# Notebook: nanobody substitutions against the cell division protein ZapA

Target, ZapA from Malikia (possibly one domain of it): MSQRNASQKLEVQIMGQSYTLSCPEGGAAALQDAVDKVDATMCAIRDAGRIKSRDRIAVLACLNIAHELGQGQAEASHQQRLGSLLERLDQALASNDSPEPATR

Starting nanobody: QVQLQESGGGLVQPGGSLRLSCAASGSTSSIIYNGWYRQAPGKQRELVAAITSDGRTNYADSVKGRFTISRDNAKNTVYLQMNSLKPEDTAVYYCTALSEDYYRLYWGQGTQVTVSS

ZapA is a bacterial protein that associates with the division ring protein FtsZ. The modelled site is mostly helical. One helix offers the small residues A40, T41, A44 and A48, with I45 and the acidic D47 among them. Beside it lie R50 and I51 in a loop, and L60 and N64 on another helix.

In the starting model, binder residues I32 and Y33 (CDR1) sit over the A44 to R50 stretch. From CDR3, E100 forms a salt bridge with target R50, Y103 reaches I51 and L60, and L105 covers A40, T41 and A44. The framework residues Y37, Q44 and W107 add contacts at the edge.

Every structure here is a model, and every verdict on binding is a prediction drawn from a score of that model, not a measurement. Each mutant is built on the best design so far and compared with it.

## 1. L98->M/Y102->R

It is L98->M/Y102->R that is being evaluated, and the resulting binder is predicted to be tighter than the best design so far. It becomes the new best. Both residues are in CDR3. M98 rests on target A44 and I45 just as L98 did, and R102, like Y102, makes only marginal contact, now near L60 and N64. Elsewhere, binder Q44 gains contact with target D36, while I32 loses A48, Y103 loses I45 and R104 loses N64. The contacts do not explain the gain, and the pair leaves the credit unassigned.

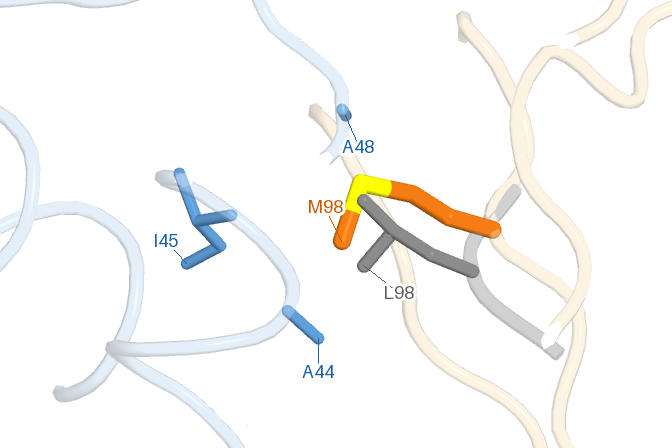
Close-up of L98->M near target A44, I45 and A48, with the old side chain in gray, the new one in orange and the target's residues in blue. Dashes in these pictures mark polar contacts in a single prediction; the text follows the consensus of the predictions, so the two can differ.

## 2. I32->V/L105->S

Relative to the best design so far, I32->V/L105->S is predicted to disfavor complex formation strongly. The best design stays as it was. Before the change, I32 in CDR1 lies against target R50, while L105 in CDR3 covers T41 and A44 and its backbone hydrogen-bonds to N64. The mutant has no reliably modelled placement, so no new contacts can be read. Valine is a mild change from isoleucine. Serine is small and polar where leucine was greasy, which may be the greater loss, though the pair cannot prove it.

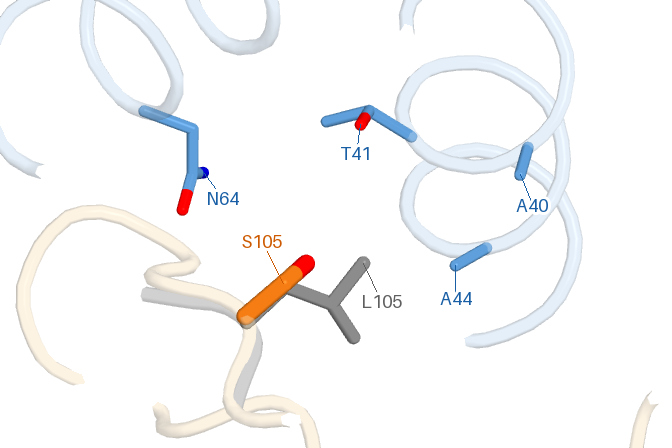
Close-up of L105->S, laid onto the earlier design's pose, near target A40, T41, A44 and N64.

## 3. Y33->R/R104->D

The predicted effect of Y33->R/R104->D on binding is strongly negative, and the mutant is set aside. In the best design so far, Y33 in CDR1 covers target A44, D47 and A48, and R104 in CDR3 packs against H67 and hydrogen-bonds to it. With both replaced, the model no longer settles on a trustworthy pose. An arginine near acidic D47 might look attractive on charge alone, but it gives up the tyrosine's aromatic ring, a likely part of the loss. R104->D also reverses a charge, so the two effects stay entangled.

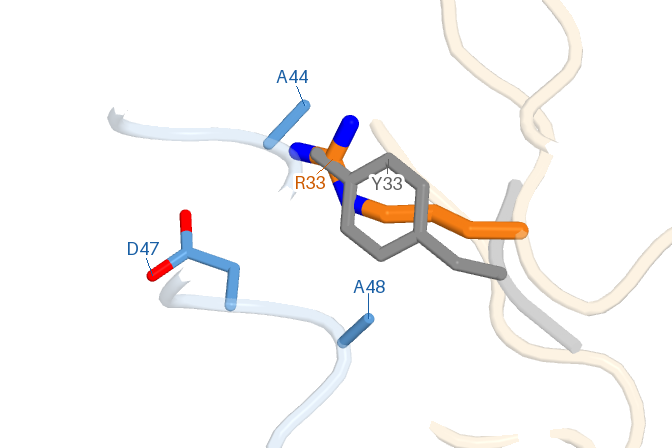
Close-up of Y33->R near target A44, D47 and A48.

## 4. Y33->W/E100->W

It is Y33->W/E100->W that is being evaluated, and the resulting binder is predicted to be far looser than the best design so far, which is kept. Y33 covers A44, D47 and A48 on the target, while E100 in CDR3 holds a salt bridge with target R50. The mutant yields no dependable pose. Tryptophan at 100 has no charge with which to answer R50, a plausible cause. Whether tryptophan at 33 also hurts cannot be separated here.

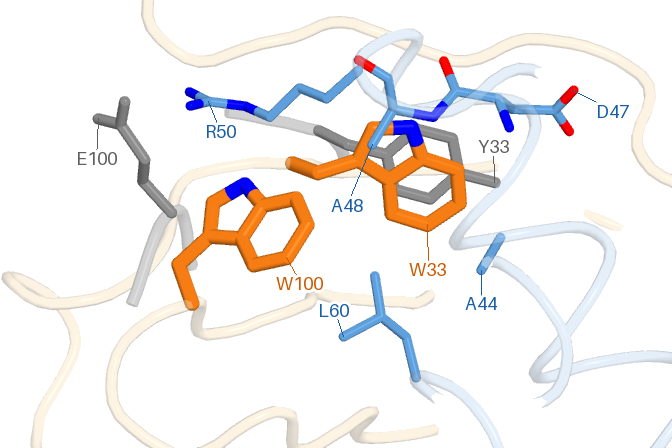
Close-up of Y33->W/E100->W near target A44, D47, A48, R50 and L60.

## 5. N58->Q/Y103->W

Relative to the best design so far, N58->Q/Y103->W is predicted to disfavor complex formation by a wide margin, so nothing is carried forward. Residue 58, in CDR2, grazes target D47 before and after. Y103, in CDR3, starts out against R50, I51 and L60, with a backbone hydrogen bond to N64. W103 keeps those three neighbors and adds I45 and A48, but loses that hydrogen bond, and the whole binder shifts. I32 regains A48 and L105 reaches A40, while Y33 and T52 lose A48 and Q44 loses D36. The backbone of R102 now bonds to N64 instead. The bulkier tryptophan may be what forces the shift, though the substitutions came together.

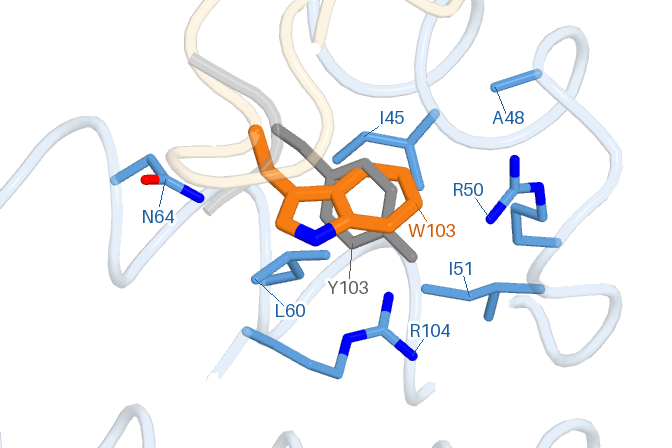
Close-up of Y103->W, with the old binder laid onto the new pose, near target I45, A48, R50, I51, L60, N64 and R104.

## 6. N58->K/M98->L

The predicted effect of N58->K/M98->L on binding is about neutral, and the best design so far is retained. K58 turns a glancing contact into a salt bridge with target D47, but it also sits close to the target's positively charged R46, and that repulsion may offset the gain. L98 touches A44 and I45 exactly as M98 does. Around them, I32 gains A48, R56 hydrogen-bonds to the backbone of D47, Q44 trades D36 for a hydrogen bond to Q32, and Y103 loses R50.

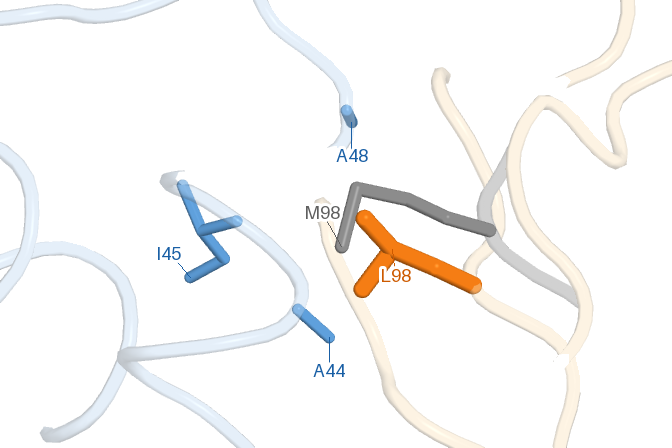
Close-up of M98->L near target A44, I45 and A48.

## 7. I32->T/T52->W

It is I32->T/T52->W that is being evaluated, and the resulting binder is predicted to be tighter than the best design so far. It takes over as the best. T32 gives up the contact I32 had with target R50 and finds no steady partner. In CDR2, T52 already lay against A48; W52 still does, and its side chain adds a hydrogen bond to the A48 backbone. Y37 gains A44 and a hydrogen bond to D47, and Q44 exchanges its packing on D36 for a bond to the backbone of Q13. Y33 and M98 both lose A44. The large aromatic W52 is the likelier source of the gain, since T32 contributes no contact, but the pair does not settle it.

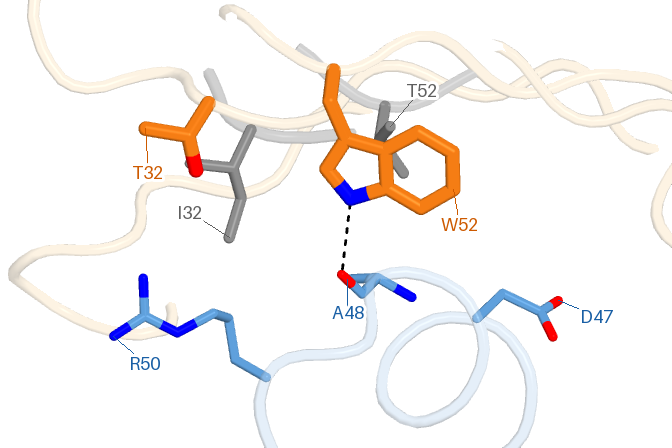
Close-up of T52->W/I32->T near target D47, A48 and R50.

## 8. Y33->R/E100->L

Relative to the best design so far, Y33->R/E100->L is predicted to disfavor complex formation strongly, and it is not kept. R33 still lies on target D47 and A48, and L100 still touches R50, so the packing looks much the same. What disappears is the salt bridge between E100 and R50, along with hydrogen bonds from Q44 to D36 and from W52 to the A48 backbone. Leucine cannot balance the charge of R50, which probably contributes, alongside an unknown share from position 33.

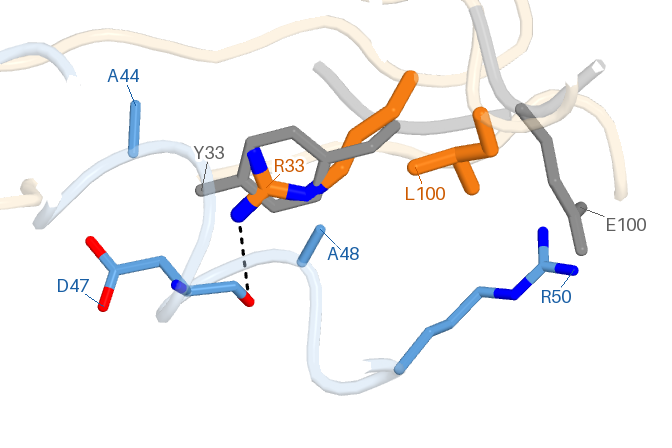
Close-up of Y33->R/E100->L near target A44, D47, A48 and R50.

## 9. Y103->H/L105->R

The predicted effect of Y103->H/L105->R on binding is strongly negative, and the best design so far stands. Y103 packs on target I51 and L60, L105 packs on T41 and A44, and the backbones of both hydrogen-bond to N64. The mutant has no pose worth reading. Placing a long, charged arginine where leucine met small target residues is a reasonable suspect, but histidine at 103 may share the blame.

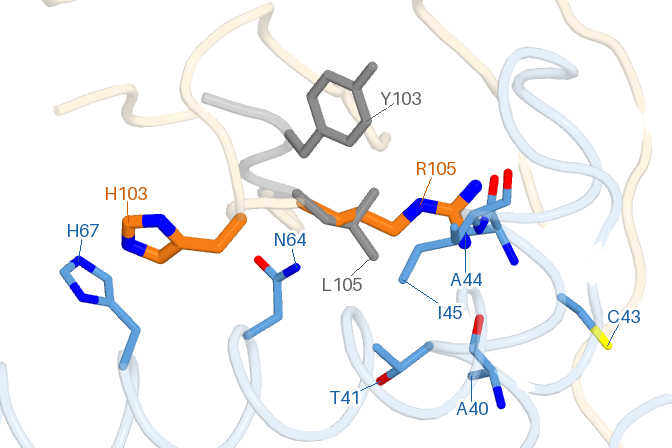
Close-up of Y103->H/L105->R, laid onto the earlier design's pose, near target A40, T41, C43, A44, I45, N64 and H67.

## 10. Y33->K

It is Y33->K that is being evaluated, and the resulting binder is predicted to be far looser than the best design so far, which remains in place. This substitution stands alone, so the loss belongs to position 33. K33 keeps contact with target A48 but not with D47, despite their opposite charges. The hydrogen bonds from Q44 to D36 and from W52 to the A48 backbone go as well. A flexible charged chain seems a poor stand-in for an aromatic ring here.

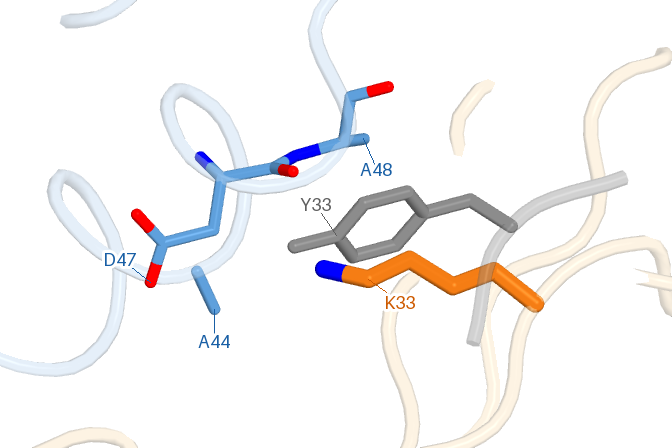
Close-up of Y33->K near target A44, D47 and A48.

## 11. Y33->R/Y103->F

Relative to the best design so far, Y33->R/Y103->F is predicted to disfavor complex formation by a large margin, and it is dropped. R33 packs on target D47 and A48 and even hydrogen-bonds to the D47 backbone. F103 moves from I51 and L60 to L63 and H67, keeping its backbone bond to N64. M98 regains A44, and R102 reaches I45 and the A48 backbone. Against that, E100 no longer packs on R50, and Q44 and W52 lose their hydrogen bonds to D36 and the A48 backbone. Losing the aromatic ring at 33 again fits the result, though F103 is not cleared by this pair.

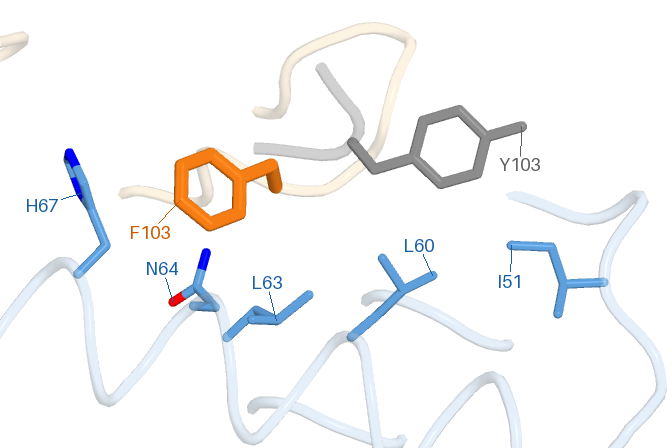
Close-up of Y103->F near target I51, L60, L63, N64 and H67.

## 12. Y33->N/R104->H

The predicted effect of Y33->N/R104->H on binding is negative, plainly though not drastically, and the best design so far is kept. N33 touches target A48 but no longer D47. R104 had hydrogen bonds to N64 and H67 and packed on H67; H104 only grazes the two. M98 regains A44 and R102 gains A48, while E100 stops packing on R50. Both new side chains are smaller and reach less of the target, which may explain the loss without dividing it between them.

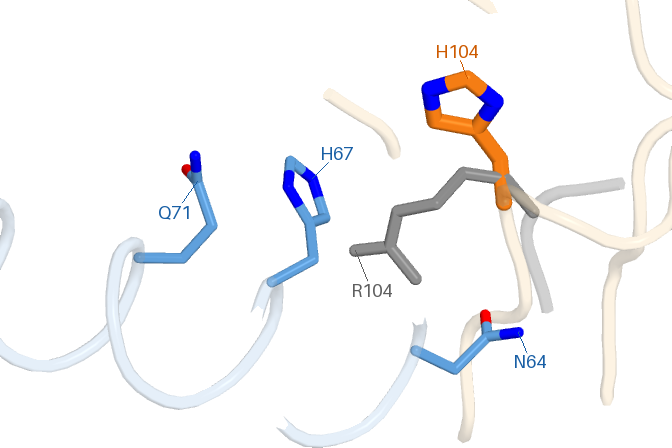
Close-up of R104->H near target N64, H67 and Q71.

## 13. L105->I

It is L105->I that is being evaluated, and the resulting binder is predicted to bind about as tightly as the best design so far, which is left unchanged. I105 swaps target T41 and A44 for I45 and N64, and its backbone still hydrogen-bonds to N64. M98 regains A44 and R102 gains I45 and the A48 backbone, while Y103 loses L60 and Q44 loses its bond to D36. Isoleucine is as greasy as leucine and similar in size, which probably explains the tolerance.

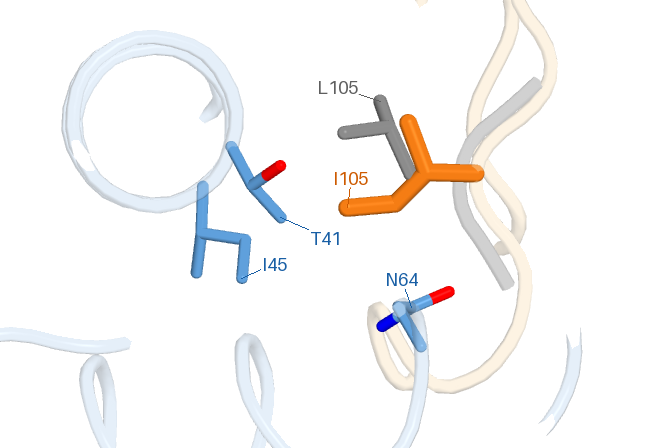
Close-up of L105->I, with the old binder laid onto the new pose, near target T41, I45 and N64.

## 14. Y33->T/L105->P

Relative to the best design so far, Y33->T/L105->P is predicted to disfavor complex formation strongly, so the design does not change. Y33 had covered target D47 and A48, while L105 had packed on T41 and A44 with its backbone bonded to N64. No credible pose replaces these contacts. Threonine is small and has no ring, a probable handicap at 33; proline's rigidity may add to it at 105.

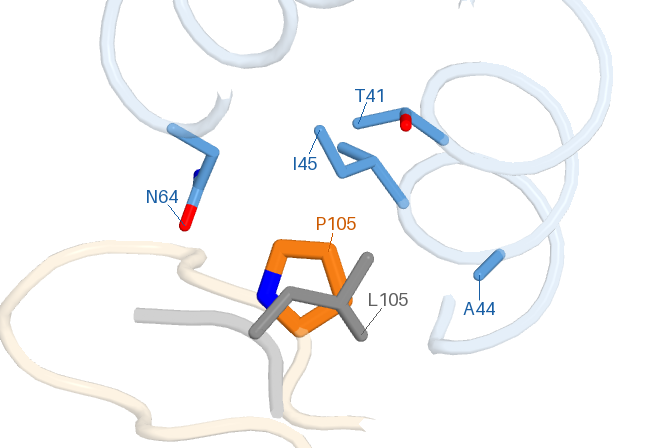
Close-up of L105->P, laid onto the earlier design's pose, near target T41, A44, I45 and N64.

## 15. Y103->F

The predicted effect of Y103->F on binding is about neutral, and the best design so far is not replaced. F103 stays on target L60, trades I51 for L63, and keeps the backbone hydrogen bond to N64. The two side chains differ only by a hydroxyl, so that group appears to matter little here, while the ring is retained.

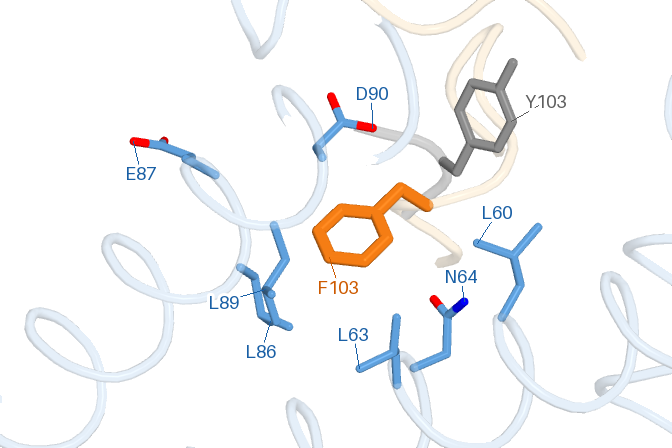
Close-up of Y103->F, with the old binder laid onto the new pose, near target L60, L63, N64, L86, E87, L89 and D90.

## 16. T32->Y

It is T32->Y that is being evaluated, and the resulting binder is predicted to be tighter than the best design so far, which it replaces. T32 had no steady partner, whereas Y32 packs on target A48 and R50. Only the hydrogen bond from Q44 to D36 is lost. As a lone substitution it earns the credit, and the larger aromatic side chain plausibly fills space that threonine left open.

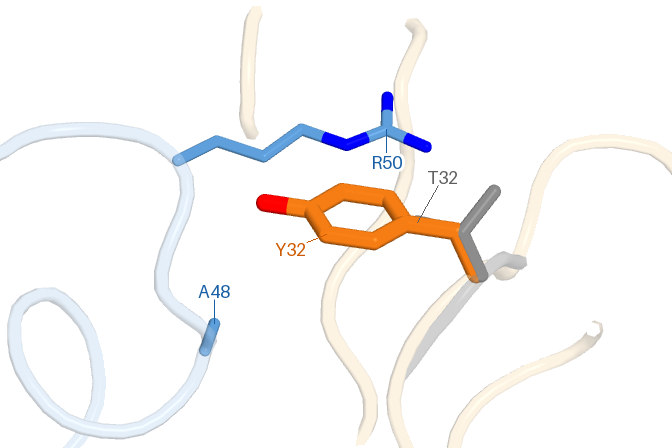
Close-up of T32->Y near target A48 and R50.

## The final design

The last mutant is the overall best, predicted to be far better than the starting nanobody. It carries I32->Y, T52->W, L98->M and Y102->R.

Final nanobody: QVQLQESGGGLVQPGGSLRLSCAASGSTSSIYYNGWYRQAPGKQRELVAAIWSDGRTNYADSVKGRFTISRDNAKNTVYLQMNSLKPEDTAVYYCTAMSEDRYRLYWGQGTQVTVSS

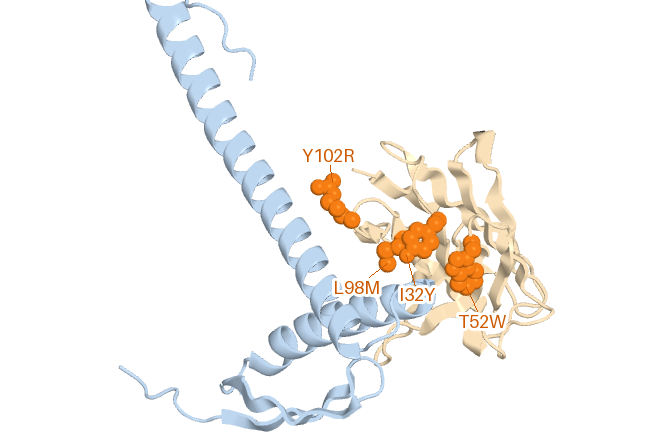
The whole final complex, with the target in pale blue, the binder in pale orange and the side chains that differ from the start as orange spheres.

## What this target wants from a binder

The predictions favor aromatic side chains over the stretch from target D47 to R50. Y33 is the clearest case: no replacement tried there comes with a gain, and lysine alone is enough for a large loss. Positive charge at 33 does not pay, even beside D47. Tyrosine at 32 helps by itself, and tryptophan at 52 probably helps, though it arrived with another substitution.

Target R50 appears to want an acid, supplied by E100. Both uncharged replacements, tryptophan and leucine, fall in much weaker mutants, but always alongside a change at 33, so this lesson is likely rather than proven.

Position 105 suits a greasy, branched side chain: leucine and isoleucine are predicted to serve equally. Serine, arginine and proline are best avoided, with the caution that each was tried in a pair. Position 103 accepts tyrosine or phenylalanine against the target's I51, L60 and L63, while histidine and tryptophan appear only in losing pairs. R104 looks worth keeping for its contacts with H67, though it was never tested alone.

Position 98 seems relaxed about methionine or leucine, and a lysine at 58 brings no clear benefit despite its salt bridge. A new contact, in short, is not the same as a better predicted binder.